The binder covers a mostly helical surface near the N-terminus of a TetR/AcrR family transcriptional regulator from Actinomycetes. This surface mixes aromatic and aliphatic side chains with arginines and acidic residues, and the binder, an 82-residue minibinder, meets it mainly with helices 1 and 4.

Target sequence: MTYEAATLYRRFPTRASLVTEAFAEQLARCVAILDAALEDPDPWRGFCSVIEKVCAMQATDRGLTAAFLSQFPEAVDYERARTHAENSLARLVQRAKDGGQLRDDFDPADVTLLLLANSGIVGDSHQVSLAASRRLVAYLLQSFRAGHHEALPPPPPLALHHIHRPPPRR

Starting binder: MSKEEKDLEKAEKLLEALLEVFDELQKKAKKSGDSGSSTIPKEALKKFKKLNKSFKKNPAVQKNPLFKSFAKIFDELFEDLE

The predicted pose of the binder on its target:
């Protein structure tokens, strides 16, 4: 049996297109989480649900998504999903601030910081990693509530693409 | 290094090797399109199939959703090859 060369190229024109399809389920879940949160009439609940669900996904992945995305940062379909995620997160943050429930000095970089911190959780098992993640997220969400009296240090220049920490491209 | 870490490292190496074979197959497919020939060499397909069998048997692949997604894609390609 022989495989037609044109069929392979048509299906996956680039390595990036193959990588994009492999991530499709995870990307679709992230999009659905964001879209559902934007439809939540309670801006704080919507914001918290995104953080809780995405961090749970990250903890069960055990860092593998970040490792592979650092090798394939230029996938076109992946970039569109990331841009949608960045825009949706900015809207969720602003809605929660406008509702008076999220602290005014919260910065989008704080989402990236949270995800970086959560990616460092390494338990002996899936269950331990998930339990640790849930506890960390609970601490952080409580600290994000409006009504804090002390200013935070300035936010670092971080964006969502920093969660993969890729080497410089040539 | 723990057993889980060894399994993960091996799975990563197998995936890298699969992607390298994919790159070679894709380069040959692109050149074949230019010449009008479209047959993929049996030796490259046999290597790809052998690597994917080892990848799928790896315990880290069986436990990780991302590795499972890659394995599914490679299986779909093999269904087209068979």
């Amino acid at each position: 049996m022989t495989y037609e060369a044109a069929t392979l190229y048509r299906r996956f024109p680039t390595r990036a297109s193959l990588v994009t399809e492999a991530f499709a389920e995870q990307l679709a879940r992230c999009v659905a989480i964001l879209d559902a949160a934007l439809e939540d009439p309670d801006p704080w609940r919507g914001f918290c649900s995104v953080i809780e669900k995405v961090c749970a996904m990250q903890a069960t992945d055990r860092g593998l998504t970040a490792a592979f995305l650092s090798q394939f940062p230029e996938a076109v379909d992946y970039e569109r999903a990331r841009t949608h995620a960045e825009n949706s997160l900015a809207r969720l943050v602003q809605r929660a601030k406008d509702g008076g429930q999220l602290r005014d000095d919260f910065d989008p970089a704080d989402v990236t910081l949270l995800l970086l911190a959560n990616s460092g959780i390494v338990g002996d098992s899936h269950q331990v990693s998930l339990a640790a993640s849930r506890r960390l997220v609970a601490y952080l969400l409580q600290s994000f509530r409006a009504g804090h009296h002390e200013a935070l240090p300035p936010p670092p220049p971080l964006a969502l693409h920093h969660i993969h920490r890729p080497p410089p491209r040539r | 290094m723990s057993k889980e870490e060894k399994d993960l490292e091996k799975a990563e190496k197998l995936l890298e090797a699969l992607l390298e074979v994919f790159d070679e197959l894709q380069k040959k497919a692109k050149k074949s399109g230019d010449s009008g020939s479209s047959t993929i060499p049996k030796e490259a397909l046999k290597k790809f199939k052998k690597l994917n069998k080892s990848f799928k048997k790896n315990p880290a692949v069986q436990k990780n959703p991302l590795f499972k997604s890659f394995a599914k894609i490679f299986d779909e390609l093999f269904e087209d090859l068979e």

All structures and binding outcomes here are computed, and none has been measured. Each candidate is built on and compared with the reference, the best design up to that point. Residues belong to the binder unless assigned to the target.

As I read the prediction, L19M/F22Y/D23Q/L66Q is a large loss for binding. No reliable pose emerges, so only the old contacts can be read. On helix 1, L19 and D23 meet target R15, the latter through a salt bridge, and F22 lies among target L8, F12 and L18. On helix 4, L66 rests against target F23 and F68. Removing a charge pair while making hydrophobic contacts more polar could be costly, but no single mutation can be blamed.

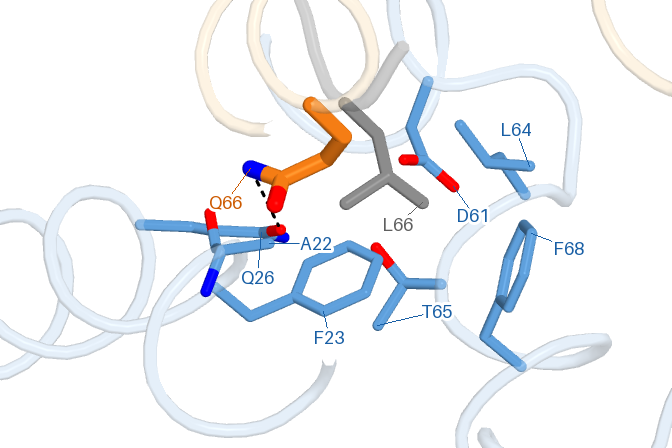
L66Q is shown with target F23, L64 and F68, with the old side chain gray, the new one orange and the target's residues blue. Dashes in these pictures mark polar contacts in a single prediction; the discussion ignores those that don't recur across predictions.

The binder with D23A/L81F is predicted to roughly match the reference. A23 still touches target R15 but gives up the salt bridge, while F81, at the end of helix 4, reaches target L8. Either both changes matter little or they offset each other. The starting design remains the reference.

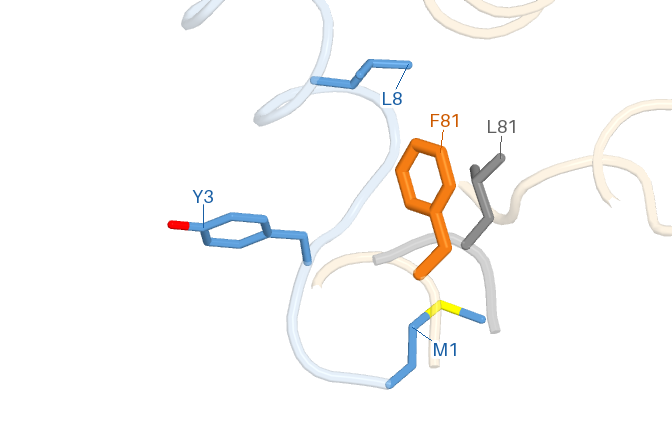
L81F is shown with target M1, Y3 and L8.

Within the binder, L15S/Q26N/A29M/F70Y lowers the predicted affinity. On helix 1, serine nearly loses the contact that L15 makes with target F68. N26 keeps hydrogen bonds to the target backbone but no longer lies against target Y9 and P13. M29 and Y70 retain their predecessors' partners, so the shortened side chains are the likelier cause. The set is dropped.

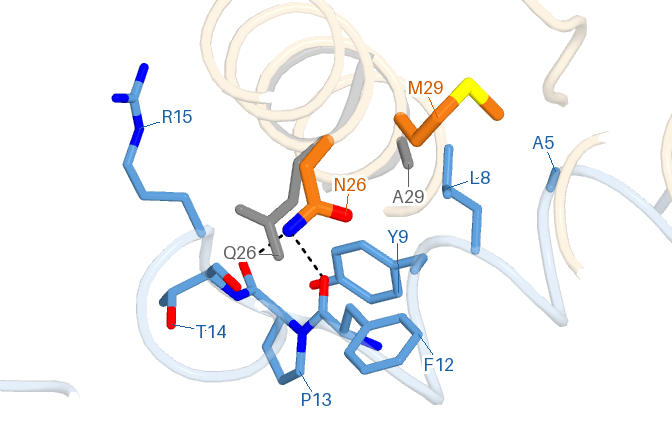
Q26N and A29M are shown with target A5, Y9, F12 and P13.

In the Q26H/S38T variant, modelled recognition of the target is essentially intact. Histidine preserves the packing on target Y9 and P13 and the hydrogen bond to the P13 backbone, though not the one to target F12. Loop residue 38 bonds to target A5 through its backbone, which threonine does just as serine does. The reference stands.

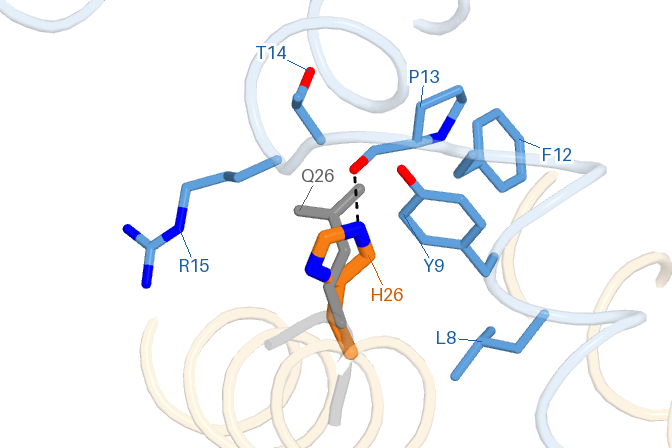
Q26H is shown with target Y9, F12 and P13.

I read I40R/N64F/S69Y as a large predicted loss. Arginine abandons the hydrophobic contact of loop residue I40 with target A5 and L8. F64 spreads over target T60 to L64 but cannot make asparagine's hydrogen bond to the target D61 backbone. Y69 adds a hydrogen bond to target E21, yet the new contacts apparently do not repay the losses, and none of these mutations is kept.

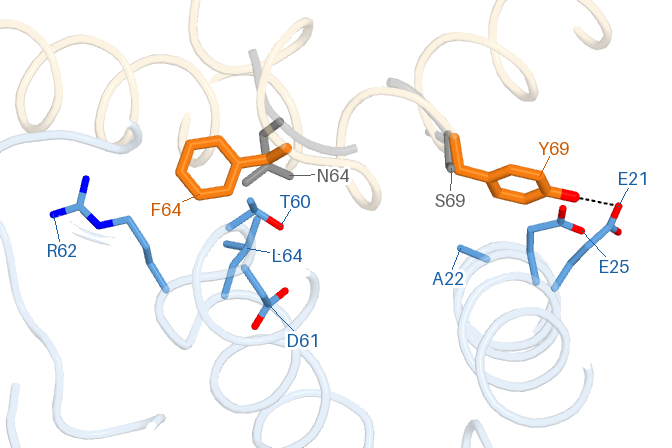
S69Y and N64F are shown with target E21, E25, D61 and L64.

The binder with L19F/K63Q is expected to outbind the reference. Where L19 touches only target R15, the larger ring also reaches target L18 and F68, plausibly filling hydrophobic space between the binder's helices. On helix 3, Q63 meets target H126, whereas lysine has no stable partner. The credit cannot be divided, and both mutations enter the new reference.

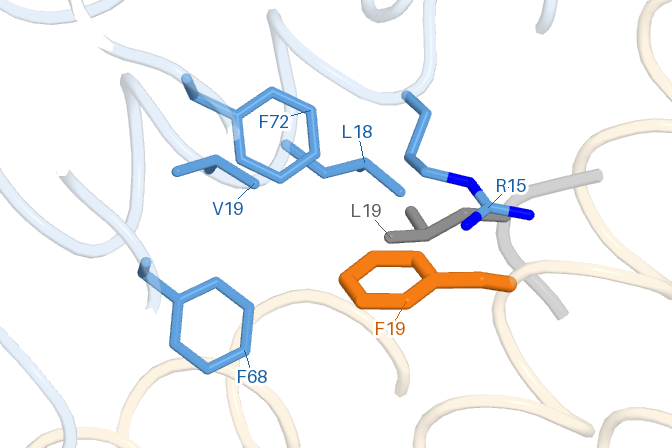
L19F is shown with target R15, L18 and F68.

The F22Y/S38V/K42G/F70Y change decreases the binder's computed affinity. Y22 gains a hydrogen bond to the target F12 backbone and loses contact with target T14 and R15. V38 settles against target A5, G42 only grazes the target, and Y70 keeps the same neighbors as F70. These contacts offer no clear explanation, although glycine may loosen helix 2 and a hydroxyl may sit poorly beside target V19 and F68. The reference is unchanged.

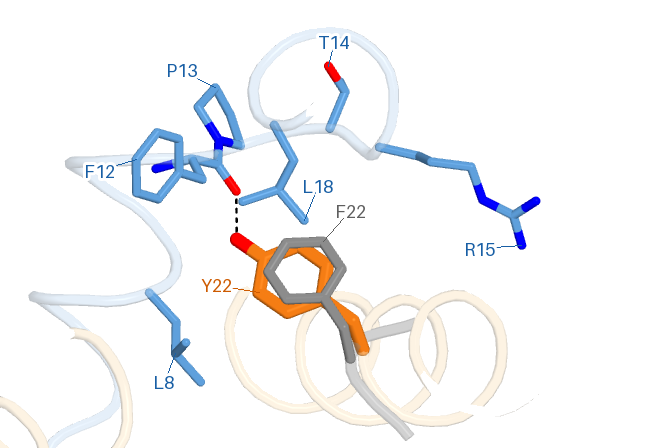
F22Y is shown with target F12, T14, R15 and L18.

In the E16K/D23R/D80E variant, predicted recognition is far poorer. E16 and D23 both form salt bridges with target R15 in the reference. Reversing their charges removes these and puts R23 close to that arginine, where repulsion is likely. On helix 4, E80 also loses the salt bridge that D80 makes with target R11. The set is discarded.

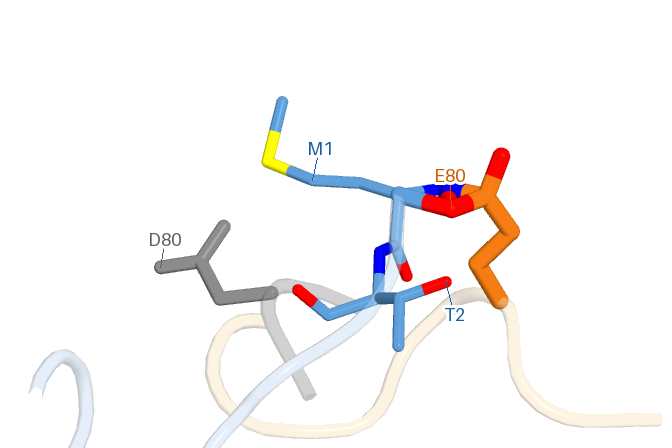
D80E is shown with target M1 and T2, with the old binder laid onto the new pose.

To my eye, F22Y/D23E/K68Q/S69A is a predicted gain. Y22 again bonds to the target F12 backbone, so tyrosine here need not be what harms the earlier candidates containing it. E23 keeps the salt bridge to target R15 and also packs against it, perhaps through its greater reach. A69 gives up serine's hydrogen bonds but stays against target A22 and E25, while Q68 only brushes target R29. The whole set joins the reference.

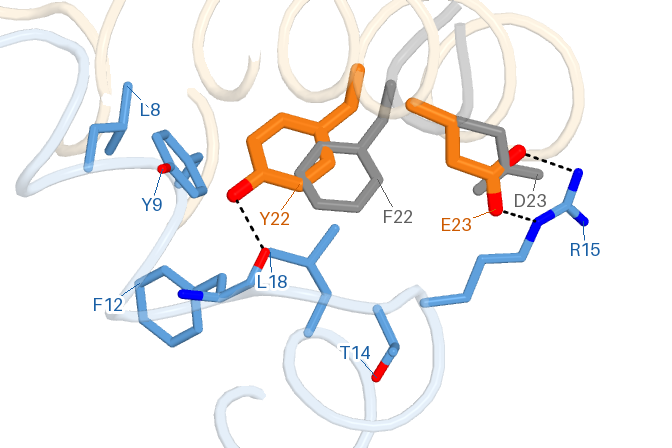
F22Y and D23E are shown with target F12, R15 and L18.

The binder with E16K/A69R/K72Y is predicted to fall far short of the reference. R69 forms salt bridges with target E21 and E25, but Y72 loses the one that K72 makes with target E25, and K16 again breaks the link to target R15. Both candidates containing E16K fare badly, which suggests, without isolating it, that this acid matters. Nothing is carried forward.

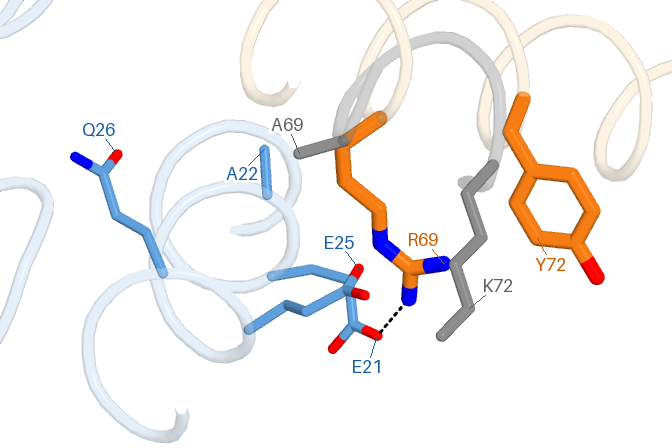
A69R and K72Y are shown with target E21, A22 and E25.

Introducing A29F/P65G/E76R raises the predicted affinity. F29 extends a small contact with target A5 and Y9 into a broader one with target M1, A6 and Y9. On helix 4, E76 has no lasting partner, whereas R76 pairs with target E21 and E25, a natural fit for that acidic patch. G65 gives up proline's packing on target M57 and T60. Ring and charge are both plausible contributors, and all three mutations pass into the reference.

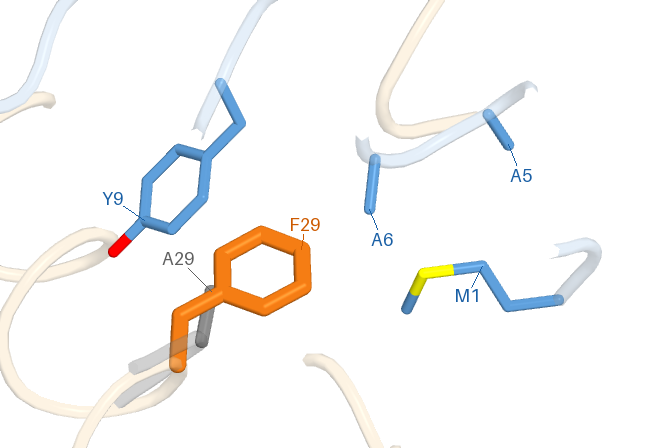
A29F is shown with target M1, A5, A6 and Y9.

In the Q26H/D34G/I73V variant, computed recognition is about the same. Histidine again holds target Y9 and P13, now bonding to the P13 backbone in place of those of target Y9 and F12. Position 34 has no persistent contact either way. V73 loses target E25 but keeps target E21 and A22, which may be enough. The reference stays.

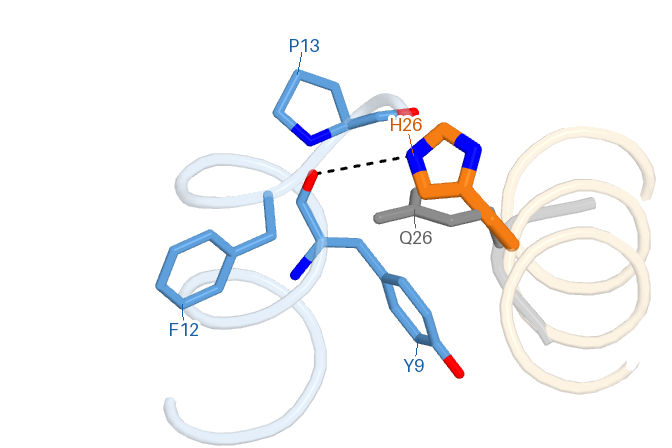
Q26H is shown with target Y9, F12 and P13.

My reading of E4L/E23Q is a predicted loss. Near the start of helix 1, leucine still lies against target R62, S125 and H126, but without glutamate's salt bridge to the arginine or its hydrogen bond to the histidine's backbone. Q23 disengages from target R15. Neutralizing these acids probably costs more than the packing returns, and neither mutation is kept.

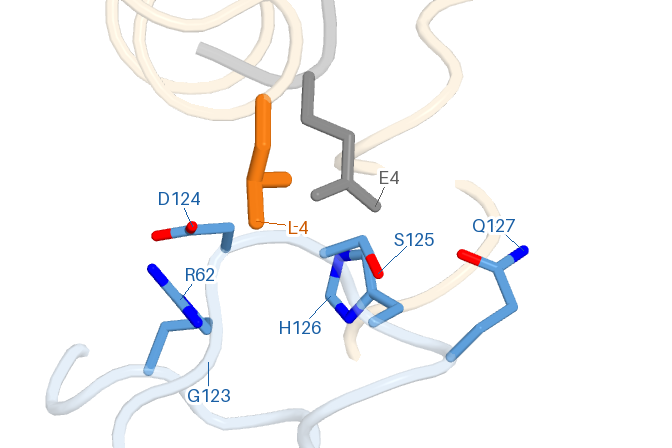
E4L is shown with target R62, D124, S125 and H126.

The binder with E4S/E23K/L66F is expected to bind far more weakly than the reference. S4 keeps only a hydrogen bond to target R62, and K23 loses target R15. F66 retains leucine's partners and adds target T65, though F19 loses target F68, possibly through crowding. The missing salt bridges are the simplest explanation, and the set is dropped.

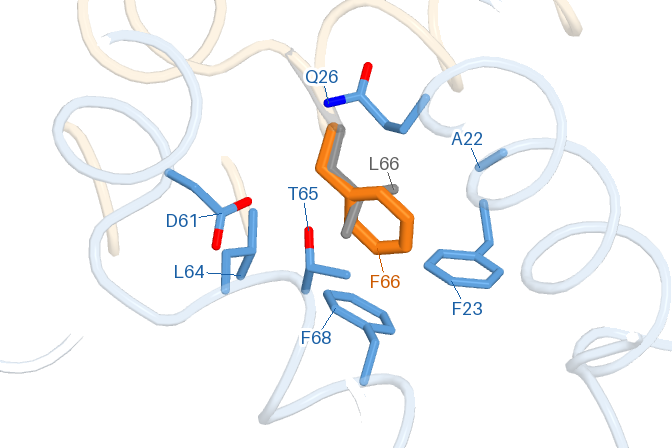
L66F is shown with target F23, L64, T65 and F68.

Within the binder, P41H/A44L leaves predicted affinity essentially unaltered. Neither original residue holds a steady contact. In the loop, H41 gains a hydrogen bond to target Y9, while L44 on helix 2 stays unengaged. That peripheral bond seems to add little, and the reference is retained.

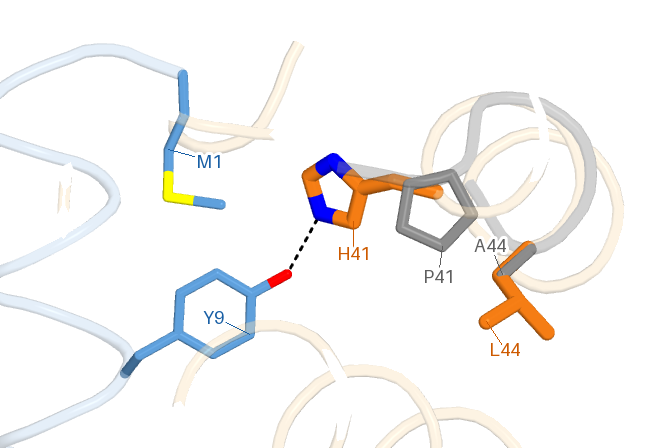
P41H and A44L are shown with target M1 and Y9.

The best design overall carries L19F/F22Y/D23E/A29F/K63Q/P65G/K68Q/S69A/E76R. It is predicted to bind far better than the start, with a confidently modelled interface.

Final binder: MSKEEKDLEKAEKLLEALFEVYEELQKKFKKSGDSGSSTIPKEALKKFKKLNKSFKKNPAVQQNGLFQAFAKIFDRLFEDLE

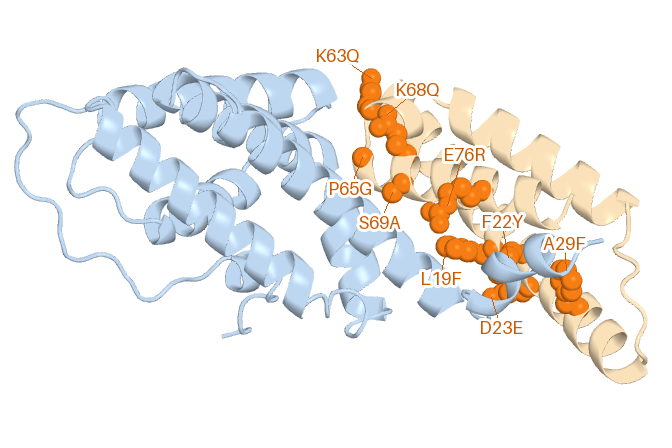
The final complex is shown with the target pale blue, the binder pale orange and the side chains that differ from the start as orange spheres.

The predictions favor a hydrophobic center with complementary charges around it, though every preference is inferred from combined mutations. L15, F19, L66 and F70 surround target F68, while Y22 and F29 bring rings to target F12 and Y9. Position 26 takes glutamine or histidine, which combine packing with hydrogen bonds to the target backbone. N64 bonds to the backbone of target T60 and D61, and a small residue suffices at 69, against target A22.

The favored charges are acids at 16 and 23 for target R15, an acid at 4 for target R62, and arginine at 76 for target E21 and E25. The acid at 23 is not indispensable, since alanine is tolerated alongside L81F. Above all, the predictions argue against positive charge at 16 or 23. More tentatively, they disfavor removing the acid at 4, placing polar residues at 15, 40 or 66, adding a hydroxyl at 70, and putting bulky side chains at 69.